# Fitting an antibody to an HTH domain-containing protein

A proline in a loop, just after a pair of asparagines, marks this binding site on an HTH domain-containing protein from Erysipelotrichaceae. Around it lie helices bearing glutamates and lysines. The binder is an antibody Fv. All structures and binding outcomes here are computed predictions, not measurements.

Target: MSRHVFTDEQIKELNNNPYVISVTPKYVNYSEEFKKLFLKDYNDGMPPIDIFKKYGFDPDLLGEQRRHNFVKRIKRQSQRLDGFKDMRKVNSGRP

Starting design: VH: QVQLQQSGPELVKPGASVKISCKASGYTFTSYWMSWVKQRPGEGPEWIGRIKARTGILSSTGKFKDKATLTADKSSNTAYIHLSSLTSEDSAVYFCARGDVGFALAYWGQGTTLTVSS VL: DIQMTQSPASLSASVGEAVTITCRLSENVYNNLAWYQQKQGKSPQLLVYRASNLAEGVPSRFSGSGSGTQFSLKINSLQPEDFGTYYCQHVSVLPDTFGGGTKLEIK

Folding the sequences together gives this model.
């Protein structure tokens, strides 16, 4: 877990992104839509940092550890579920 | 109050280039994306792309890859669109617009009319 | 690119009437859809973001609804200032495409 805690301005910046469900000072909850888009570009050979940039994230704001942990999670999910075929329930009840 | 003030109208010849400015005030320029939108007479808006003012990171369409270059100058709180190799198809009003929640375009410049005429 | 179809393309209505404008998309955009109003010769103005949230200063007679691939903008009790052109826009998958527009005219 990263020691970096988002400032209020950083939280507002992240919350504006359509691919973010919610943000706490320590965590970003990404949408199911973003996870699917990320995996597609990742499998097409795009470096993770460039995928984050493409979808409106500042990679330095997120930090290397958060980006790395996200990539690890996406790879595990793709191996178990053959991708993100249905993540609607994960996203639907959250602000 | 958020204001986006664009540079004045441009009349240019085919093959030329033009740079349109959008000066931002009333908010922290570096914390937001600035989008650019093209609107030809009698047509709906067409989104060109957006730039993150802090970092210069771009999200844009492939349609405008070789036509439009977006930049931002943090010291003057000004975003720019550079349009190259102009043709009559580039004649339009160009808007800057600041993204807000969901990247919805909550604040718009007044528009800059570009006329490409031989 | 996500294809967007706005309907109707034009609409005539009287002050005091209610109207509904629809936006259909070729792909699921969840709630990542915005609505704009544009007066002739002016910049667009945001009405609705994330499908159903009114932008600051927008009168409560406007409402947005829908999710996924179909969205609606409803205007209850039209006022003289509501006549103009309305656009939907998605922001889910690049490019952030606008609909073709709906021109709302006074009857």
């Amino acid at each position: 877990m990263s020691r970096h805690v988002f400032t209020d301005e950083q939280i507002k910046e992240l919350n504006n992104n359509p691919y973010v469900i919610s943000v706490t000072p320590k965590y970003v909850n990404y949408s199911e839509e973003f996870k699917k888009l990320f995996l597609k570009d990742y499998n097409d050979g795009m470096p993770p940092i460039d995928i984050f940039k493409k979808y409106g994230f500042d990679p330095d704001l997120l930090g290397e550890q958060r980006r790395h942990n996200f990539v690890k999670r996406i790879k595990r999910q793709s191996q178990r579920l053959d991708g993100f075929k249905d993540m609607r329930k994960v996203n639907s009840g959250r602000p | 109050q958020v204001q986006l003030q664009q540079s004045g109208p441009e009349l240019v010849k085919p093959g030329a280039s033009v740079k349109i400015s959008c000066k931002a005030s009333g908010y922290t320029f570096t914390s937001y994306w600035m989008s650019w939108v093209k609107q030809r007479p009698g047509e709906g808006p067409e989104w060109i792309g957006r730039i993150k003012a802090r970092t210069g990171i771009l999200s844009s369409t492939g349609k405008f890859k070789d036509k439009a270059t977006l930049t931002a100058d943090k010291s003057s709180n000004t975003a720019y669109i550079h349009l190259s190799s102009l043709t009559s198809e580039d004649s339009a009003v160009y808007f800057c617009a600041r993204g807000d929640v969901g990247f919805a375009l909550a604040y718009w410049g007044q528009g800059t009319t570009l006329t490409v005429s031989s | 690119d996500i294809q967007m179809t706005q309907s109707p393309a034009s609409l005539s209505a009287s002050v005091g009437e209610a109207v509904t404008i629809t936006c259909r998309l070729s792909e699921n955009v969840y709630n990542n859809l915005a609505w704009y109003q544009q007066k002739q010769g002016k910049s667009p103005q945001l009405l609705v973001y994330r499908a159903s949230n009114l932008a600051e200063g927008v009168p409560s007679r406007f409402s947005g609804s829908g999710s996924g691939t179909q969205f609606s903008l409803k205007i209850n009790s039209l006022q003289p200032e509501d006549f103009g052109t309305y656009y939907c826009q998605h922001v889910s998958v690049l490019p952030d495409t606008f609909g073709g527009g709906t021109k709302l005219e006074i009857k």

The prefixes H: and L: mark the binder's heavy and light chains, and unprefixed residues are the target's. Numbering runs sequentially along each chain. Every step starts from the incumbent, the best design so far.

## Step 1

L:Tyr30, in CDR-L1, rests against Glu33. If L:Tyr30His is adopted, is it worth keeping?

Yes, predicted binding improves, and the variant becomes the incumbent. Histidine still rests against Glu33, while H:Tyr32 loses its hydrogen bond to Lys12. These contacts do not explain the gain.

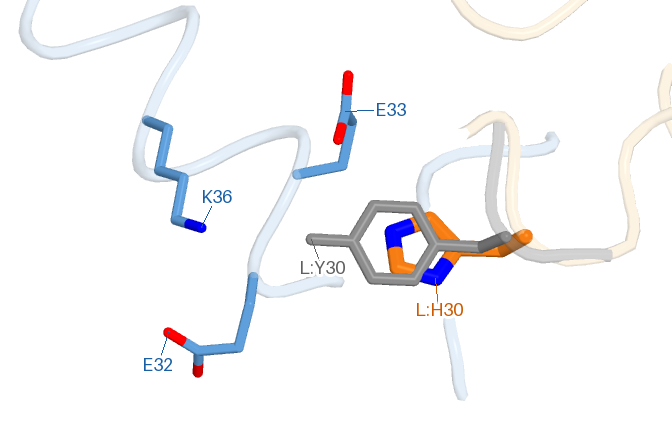
L:Tyr30His, with the old side chain gray, the new one orange, and target residues Glu32, Glu33 and Lys36 blue. Each close-up shows one of several predicted models, with close polar atoms joined by dashes; a bond that most other predictions lack is treated as absent in the text.

## Step 2

L:Leu94, in CDR-L3, only grazes Tyr19 and Lys54. Is binding impaired by L:Leu94Pro?

No, it is predicted to be preserved, and the incumbent stays. Proline brushes Lys54, and H:Ser31 settles against Glu9. Trading one marginal contact for another probably matters little.

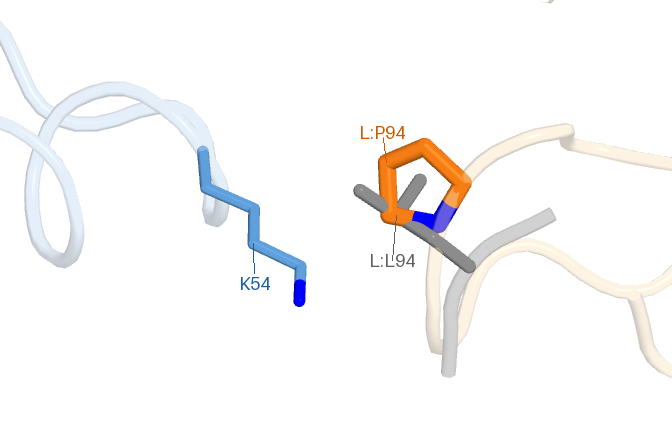
L:Leu94Pro beside Lys54.

## Step 3

H:Phe103, in CDR-H3, lies against Asn16, Asn17, Pro18 and Gly56, and its backbone hydrogen-bonds to that of Asn16. How should H:Phe103Gln rank against the incumbent?

Far below it in predicted binding. The variant cannot be placed reliably on the target, so its contacts are unknown. A flexible polar amide is probably a poor substitute for a flat ring against proline and glycine.

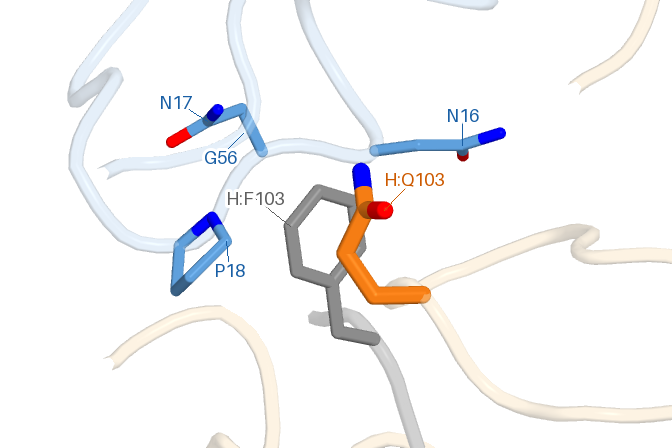
H:Phe103Gln among Asn16, Asn17, Pro18 and Gly56.

## Step 4

H:Trp33, in CDR-H1, covers Gly56 and hydrogen-bonds to its backbone, while H:Val101, in CDR-H3, skims Asn16. Do H:Trp33Ser and H:Val101His together strengthen, weaken or preserve binding?

They weaken it greatly, by this computed estimate, and no dependable complex emerges. Serine may be too short to replace the indole at Gly56, but the bulkier histidine could also contribute.

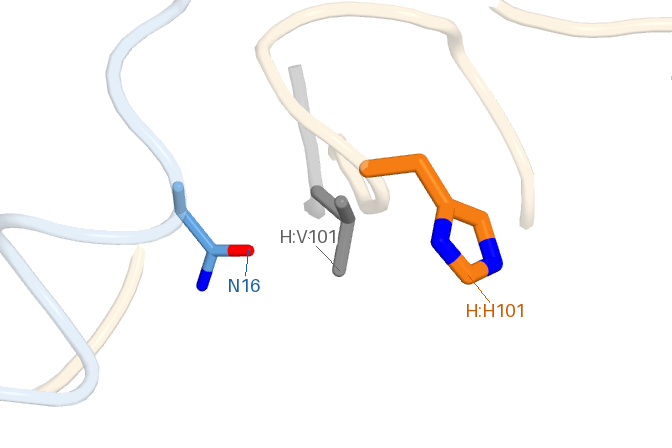
H:Val101His beside Asn16.

## Step 5

H:Tyr32, in CDR-H1, lightly touches Lys12 and Asn16, and H:Phe103 sits against the Pro18 loop. Do H:Tyr32Phe and H:Phe103Leu give a stronger or weaker binder?

A much weaker one is predicted, with an uncertain placement. Leucine is hydrophobic but lacks a flat face, which may matter here, although the loss of the tyrosine hydroxyl is not tested separately.

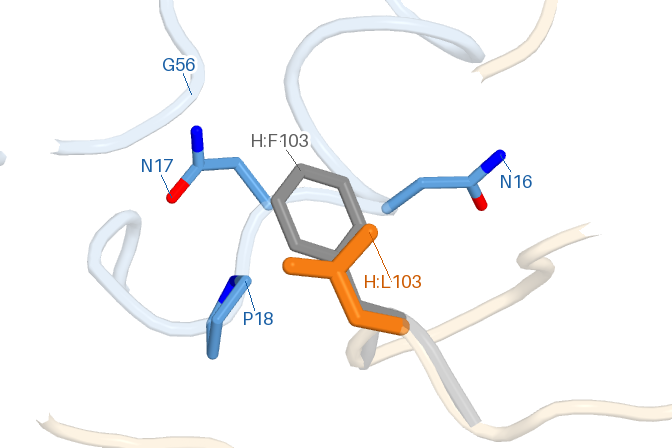
H:Phe103Leu, laid onto the earlier design's pose, with Asn16, Asn17, Pro18 and Gly56.

## Step 6

In CDR-L1, L:His30 leans on Glu33 and L:Asn32 on Pro18. Are L:His30Ser and L:Asn32His worth keeping?

Yes, modelled binding improves greatly, and both join the incumbent. L:His32 stays against Pro18 and hydrogen-bonds to Glu33, which L:Ser30 hardly reaches. The H:Val101 backbone also gains a hydrogen bond to Asn16. Histidine plausibly suits this spot by offering a ring to the proline and a donor to the carboxylate, but the credit belongs to the pair.

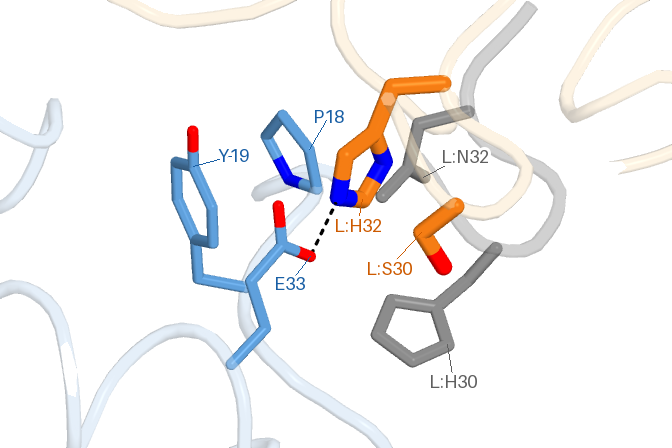
L:Asn32His and L:His30Ser near Pro18, Tyr19 and Glu33.

## Step 7

H:Arg54, in CDR-H2, forms salt bridges with Glu13 and Asp58, while L:Ser30 grazes Glu33. Is binding impaired by H:Arg54Leu with L:Ser30Gly?

Yes, severely, in a prediction that yields no trustworthy arrangement. Leucine cannot balance those acidic side chains, a likely cost, and glycine may also loosen CDR-L1.

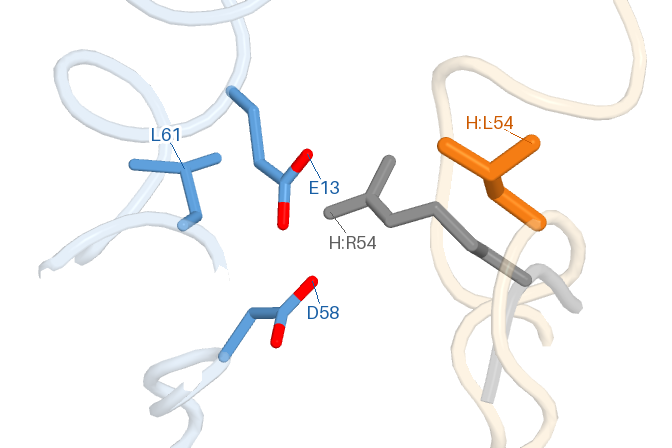
H:Arg54Leu near Glu13, Asp58 and Leu61.

## Step 8

H:Ile57, in CDR-H2, rests on Lys53, and H:Phe103 lies against the Pro18 loop and Gly56. Where does H:Ile57Lys with H:Phe103Tyr rank?

Far below the incumbent in computed binding, with no reliable contacts to inspect. The new lysine may repel Lys53, or the added hydroxyl may fit poorly between the target's loops.

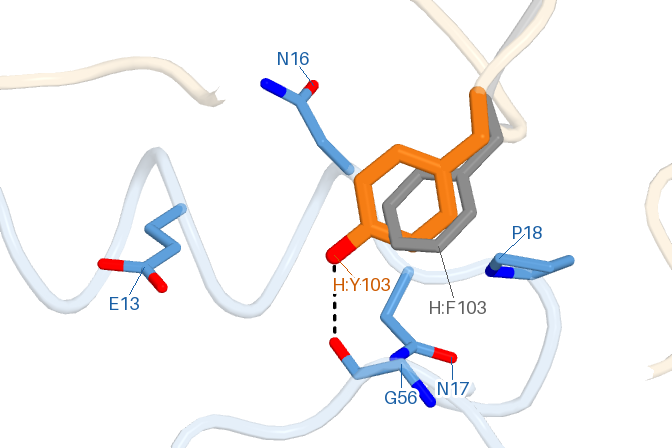
H:Phe103Tyr with Glu13, Asn16, Asn17, Pro18 and Gly56.

## Step 9

H:Thr55, in CDR-H2, just reaches Asp58, and H:Phe103 meets the Pro18 loop through both ring and backbone. Do H:Thr55Val and H:Phe103Trp strengthen, weaken or preserve binding?

They are expected to preserve it, and the incumbent stays. Tryptophan covers Asn17, Pro18 and Gly56 but loses the backbone bond to Asn16, and valine presses against Asp58. H:Leu58 now meets Lys54 and Gly56, and L:Arg50 bonds to the Val20 backbone. However, H:Ser31 and H:Trp33 lose their hydrogen bonds, and H:Ile57 no longer rests on Lys53. Gains and losses seem to cancel.

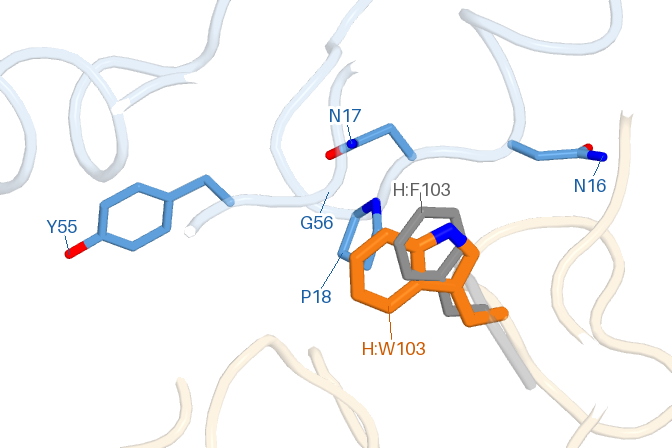
H:Phe103Trp with Asn16, Asn17, Pro18, Tyr55 and Gly56.

## Step 10

L:Ser30 skims Glu33, and L:Val93, in CDR-L3, skims Tyr19. Do L:Ser30Arg and L:Val93Asp make a stronger or weaker binder?

Much weaker, as modelled. Arginine lies against Glu33, while aspartate only brushes Tyr19, Lys54 and Tyr55. The hydrogen bonds from H:Val101 to Asn16 and from L:Arg50 to Asn17 disappear. A carboxylate with no firm partner beside these tyrosines may be costly, though neither change is isolated.

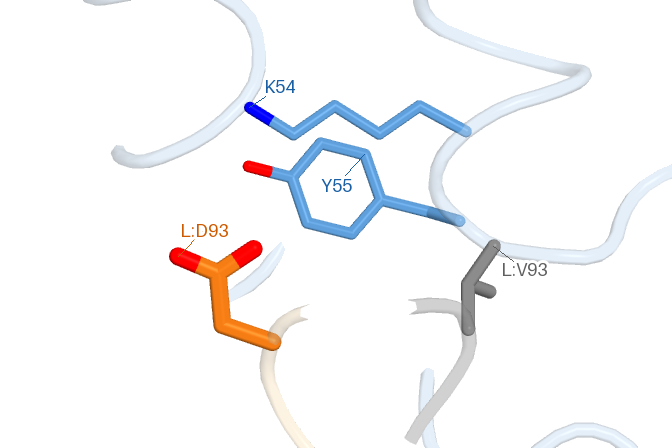
L:Val93Asp near Lys54 and Tyr55, with the old binder laid onto the new pose.

## Step 11

H:Arg54 pairs with Glu13 and Asp58, and H:Phe103 covers the Pro18 loop. Are H:Arg54Lys and H:Phe103Asn worth adopting?

No, predicted binding declines sharply, and the binder finds no convincing position. Asparagine probably shares glutamine's drawback in step 3. Lysine keeps the charge but may not span the acids as arginine does.

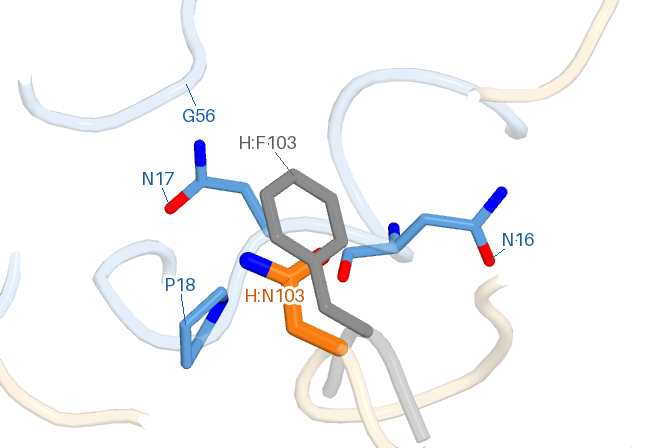
H:Phe103Asn among Asn16, Asn17, Pro18 and Gly56.

## Step 12

H:Gly102, in CDR-H3, bonds backbone to backbone with Asn16, while L:Ser30 lightly touches Glu33. Is binding impaired by H:Gly102Phe with L:Ser30Gly?

Yes, a large loss is predicted, and the geometry is unresolved. Such closely approaching backbones may leave no room for a ring. L:Ser30Gly also appears in step 7, however, and may share the blame.

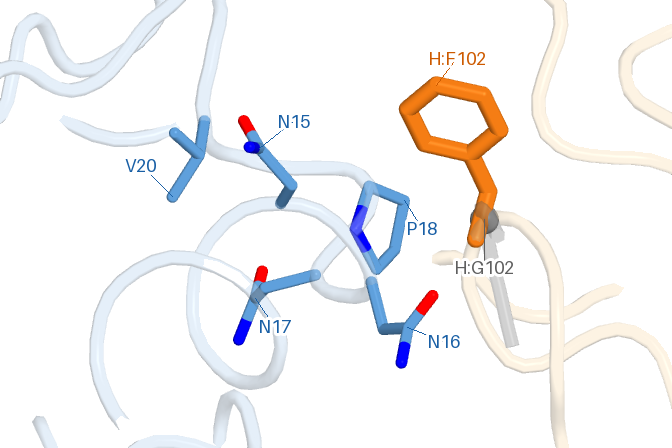
H:Gly102Phe with Asn15, Asn16, Asn17, Pro18 and Val20.

## Step 13

L:Leu94 has no consistent contact with the target in this incumbent. How should L:Leu94Ile rank?

Far below the incumbent in predicted binding, without a dependable placement. The contacts do not explain so large an effect from moving a side-chain branch.

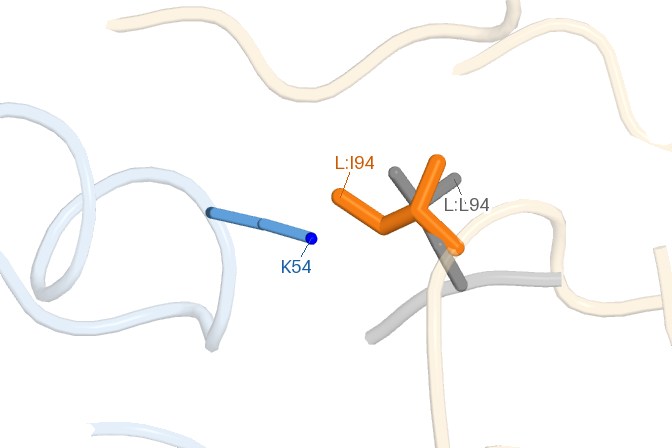
L:Leu94Ile beside Lys54.

## Step 14

Neither L:Leu94 nor its CDR-L3 neighbour L:Pro95 keeps in touch with the target. Do L:Leu94Ile and L:Pro95Ala together strengthen, weaken or preserve binding?

They strengthen it, by this computed estimate, and both enter the incumbent. Isoleucine now nestles against Lys54 and Tyr55, although alanine makes no lasting contact. H:Asp100 gains a salt bridge with Lys12, and L:Val93 settles on Pro18. Since isoleucine alone fares badly, removing the rigid proline probably lets the loop bring it into place. Alanine alone is untested.

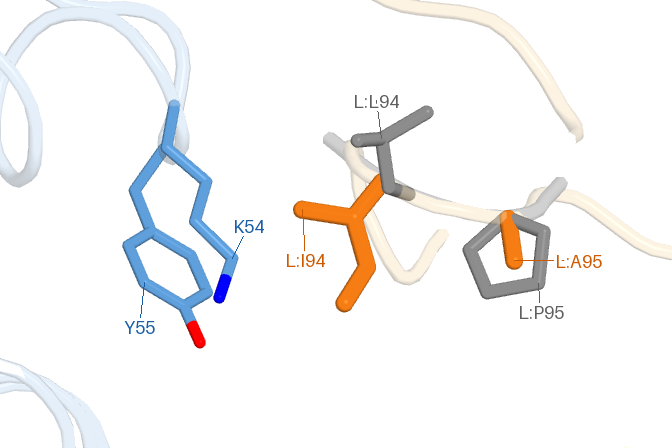
L:Leu94Ile and L:Pro95Ala near Lys54 and Tyr55.

## Step 15

H:Tyr32 now hydrogen-bonds to Lys12, and H:Phe103 lies along Asn16, Asn17 and Pro18. Do H:Tyr32Gly and H:Phe103Tyr give a stronger or weaker binder?

A far weaker one, as predicted. H:Tyr103 keeps that packing and hydrogen-bonds to Asn17 and the Gly56 backbone, but loses the backbone bond to Asn16. H:Gly32 has no stable contact. Also gone are the H:Asp100 salt bridge and the hydrogen bonds of H:Ser31 and H:Trp33. The new bonds apparently cannot repay these losses, which either change might cause.

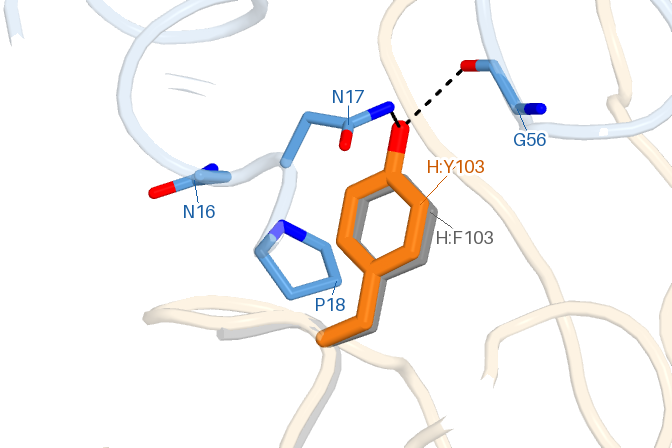
H:Phe103Tyr among Asn16, Asn17, Pro18 and Gly56.

## Step 16

The H:Val101 backbone bonds to Asn16, while L:His32 touches Pro18 and bonds to Glu33. Are H:Val101Thr and L:His32Leu worth keeping?

Not especially: modelled binding barely changes, and the incumbent stays. Threonine keeps the backbone bond and adds a hydrogen bond to Lys12, as H:Tyr32 loses its own. Leucine gives up the Glu33 bond but lies against Pro18 and Tyr19, and L:Arg50 bonds to the Val20 backbone. The trade appears roughly even.

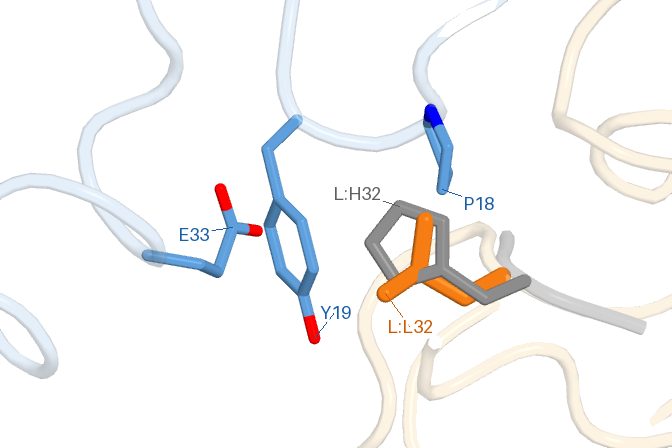
L:His32Leu near Pro18, Tyr19 and Glu33.

## Step 17

H:Phe103 lies along Asn16, Asn17 and Pro18, and L:Val91, in CDR-L3, grazes Pro18. Is binding impaired by H:Phe103His with L:Val91Asn?

Yes, predicted binding falls. Histidine retains the backbone bond to Asn16 but packs only against Pro18, which asparagine merely brushes. H:Thr55 moves against Asp58, while the H:Trp33 hydrogen bond and the H:Asp100 salt bridge vanish. A smaller, more polar ring probably covers the loop less well, though asparagine may contribute.

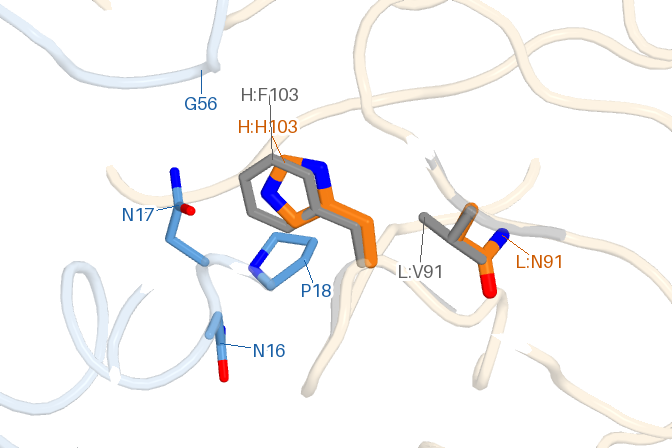
H:Phe103His and L:Val91Asn with Asn16, Asn17, Pro18 and Gly56.

## The final design

The best design comes from step 14, and its predicted binding is far better than the start's. It carries L:Tyr30Ser (by way of histidine), L:Asn32His, L:Leu94Ile and L:Pro95Ala, with the heavy chain unchanged.

Final design: VH: QVQLQQSGPELVKPGASVKISCKASGYTFTSYWMSWVKQRPGEGPEWIGRIKARTGILSSTGKFKDKATLTADKSSNTAYIHLSSLTSEDSAVYFCARGDVGFALAYWGQGTTLTVSS VL: DIQMTQSPASLSASVGEAVTITCRLSENVSNHLAWYQQKQGKSPQLLVYRASNLAEGVPSRFSGSGSGTQFSLKINSLQPEDFGTYYCQHVSVIADTFGGGTKLEIK

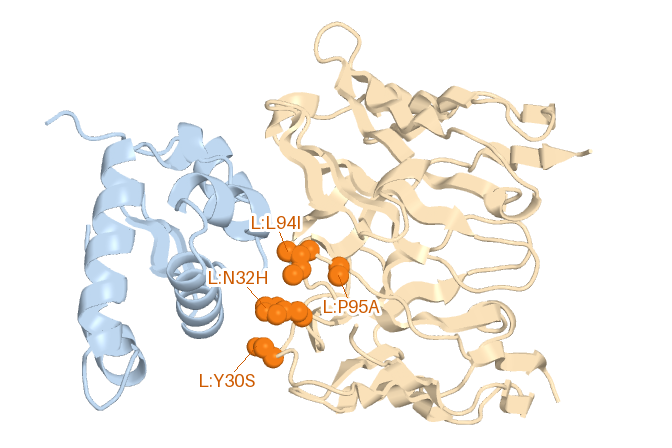
The final complex, with the target pale blue, the binder pale orange and side chains that differ from the start as orange spheres.

## What this target wants

The predictions favor a large, mostly nonpolar aromatic ring against the Pro18 loop. H:Phe103 supplies it, and tryptophan is tolerated alongside H:Thr55Val. The backbone from H:Val101 through H:Gly102 to H:Phe103 bonds to Asn16, and H:Trp33 covers Gly56. Complementary charges surround this core: H:Lys52 meets Glu13, H:Arg54 meets Glu13 and Asp58, and H:Asp100 meets Lys12.

In the light chain, they favor a small L:Ser30 together with a side chain that packs against Pro18, such as L:His32, which also bonds to Glu33. Hydrophobic L:Val93 and L:Ile94 suit the patch around Tyr55, provided L:Ala95 accompanies the isoleucine.

They disfavor glutamine in place of H:Phe103, and L:Ile94 next to L:Pro95. Paired changes suggest, less certainly, avoiding other smaller side chains or tyrosine in place of H:Phe103, added bulk at H:Gly102, an acid at L:Val93, and the loss of H:Trp33 or H:Arg54.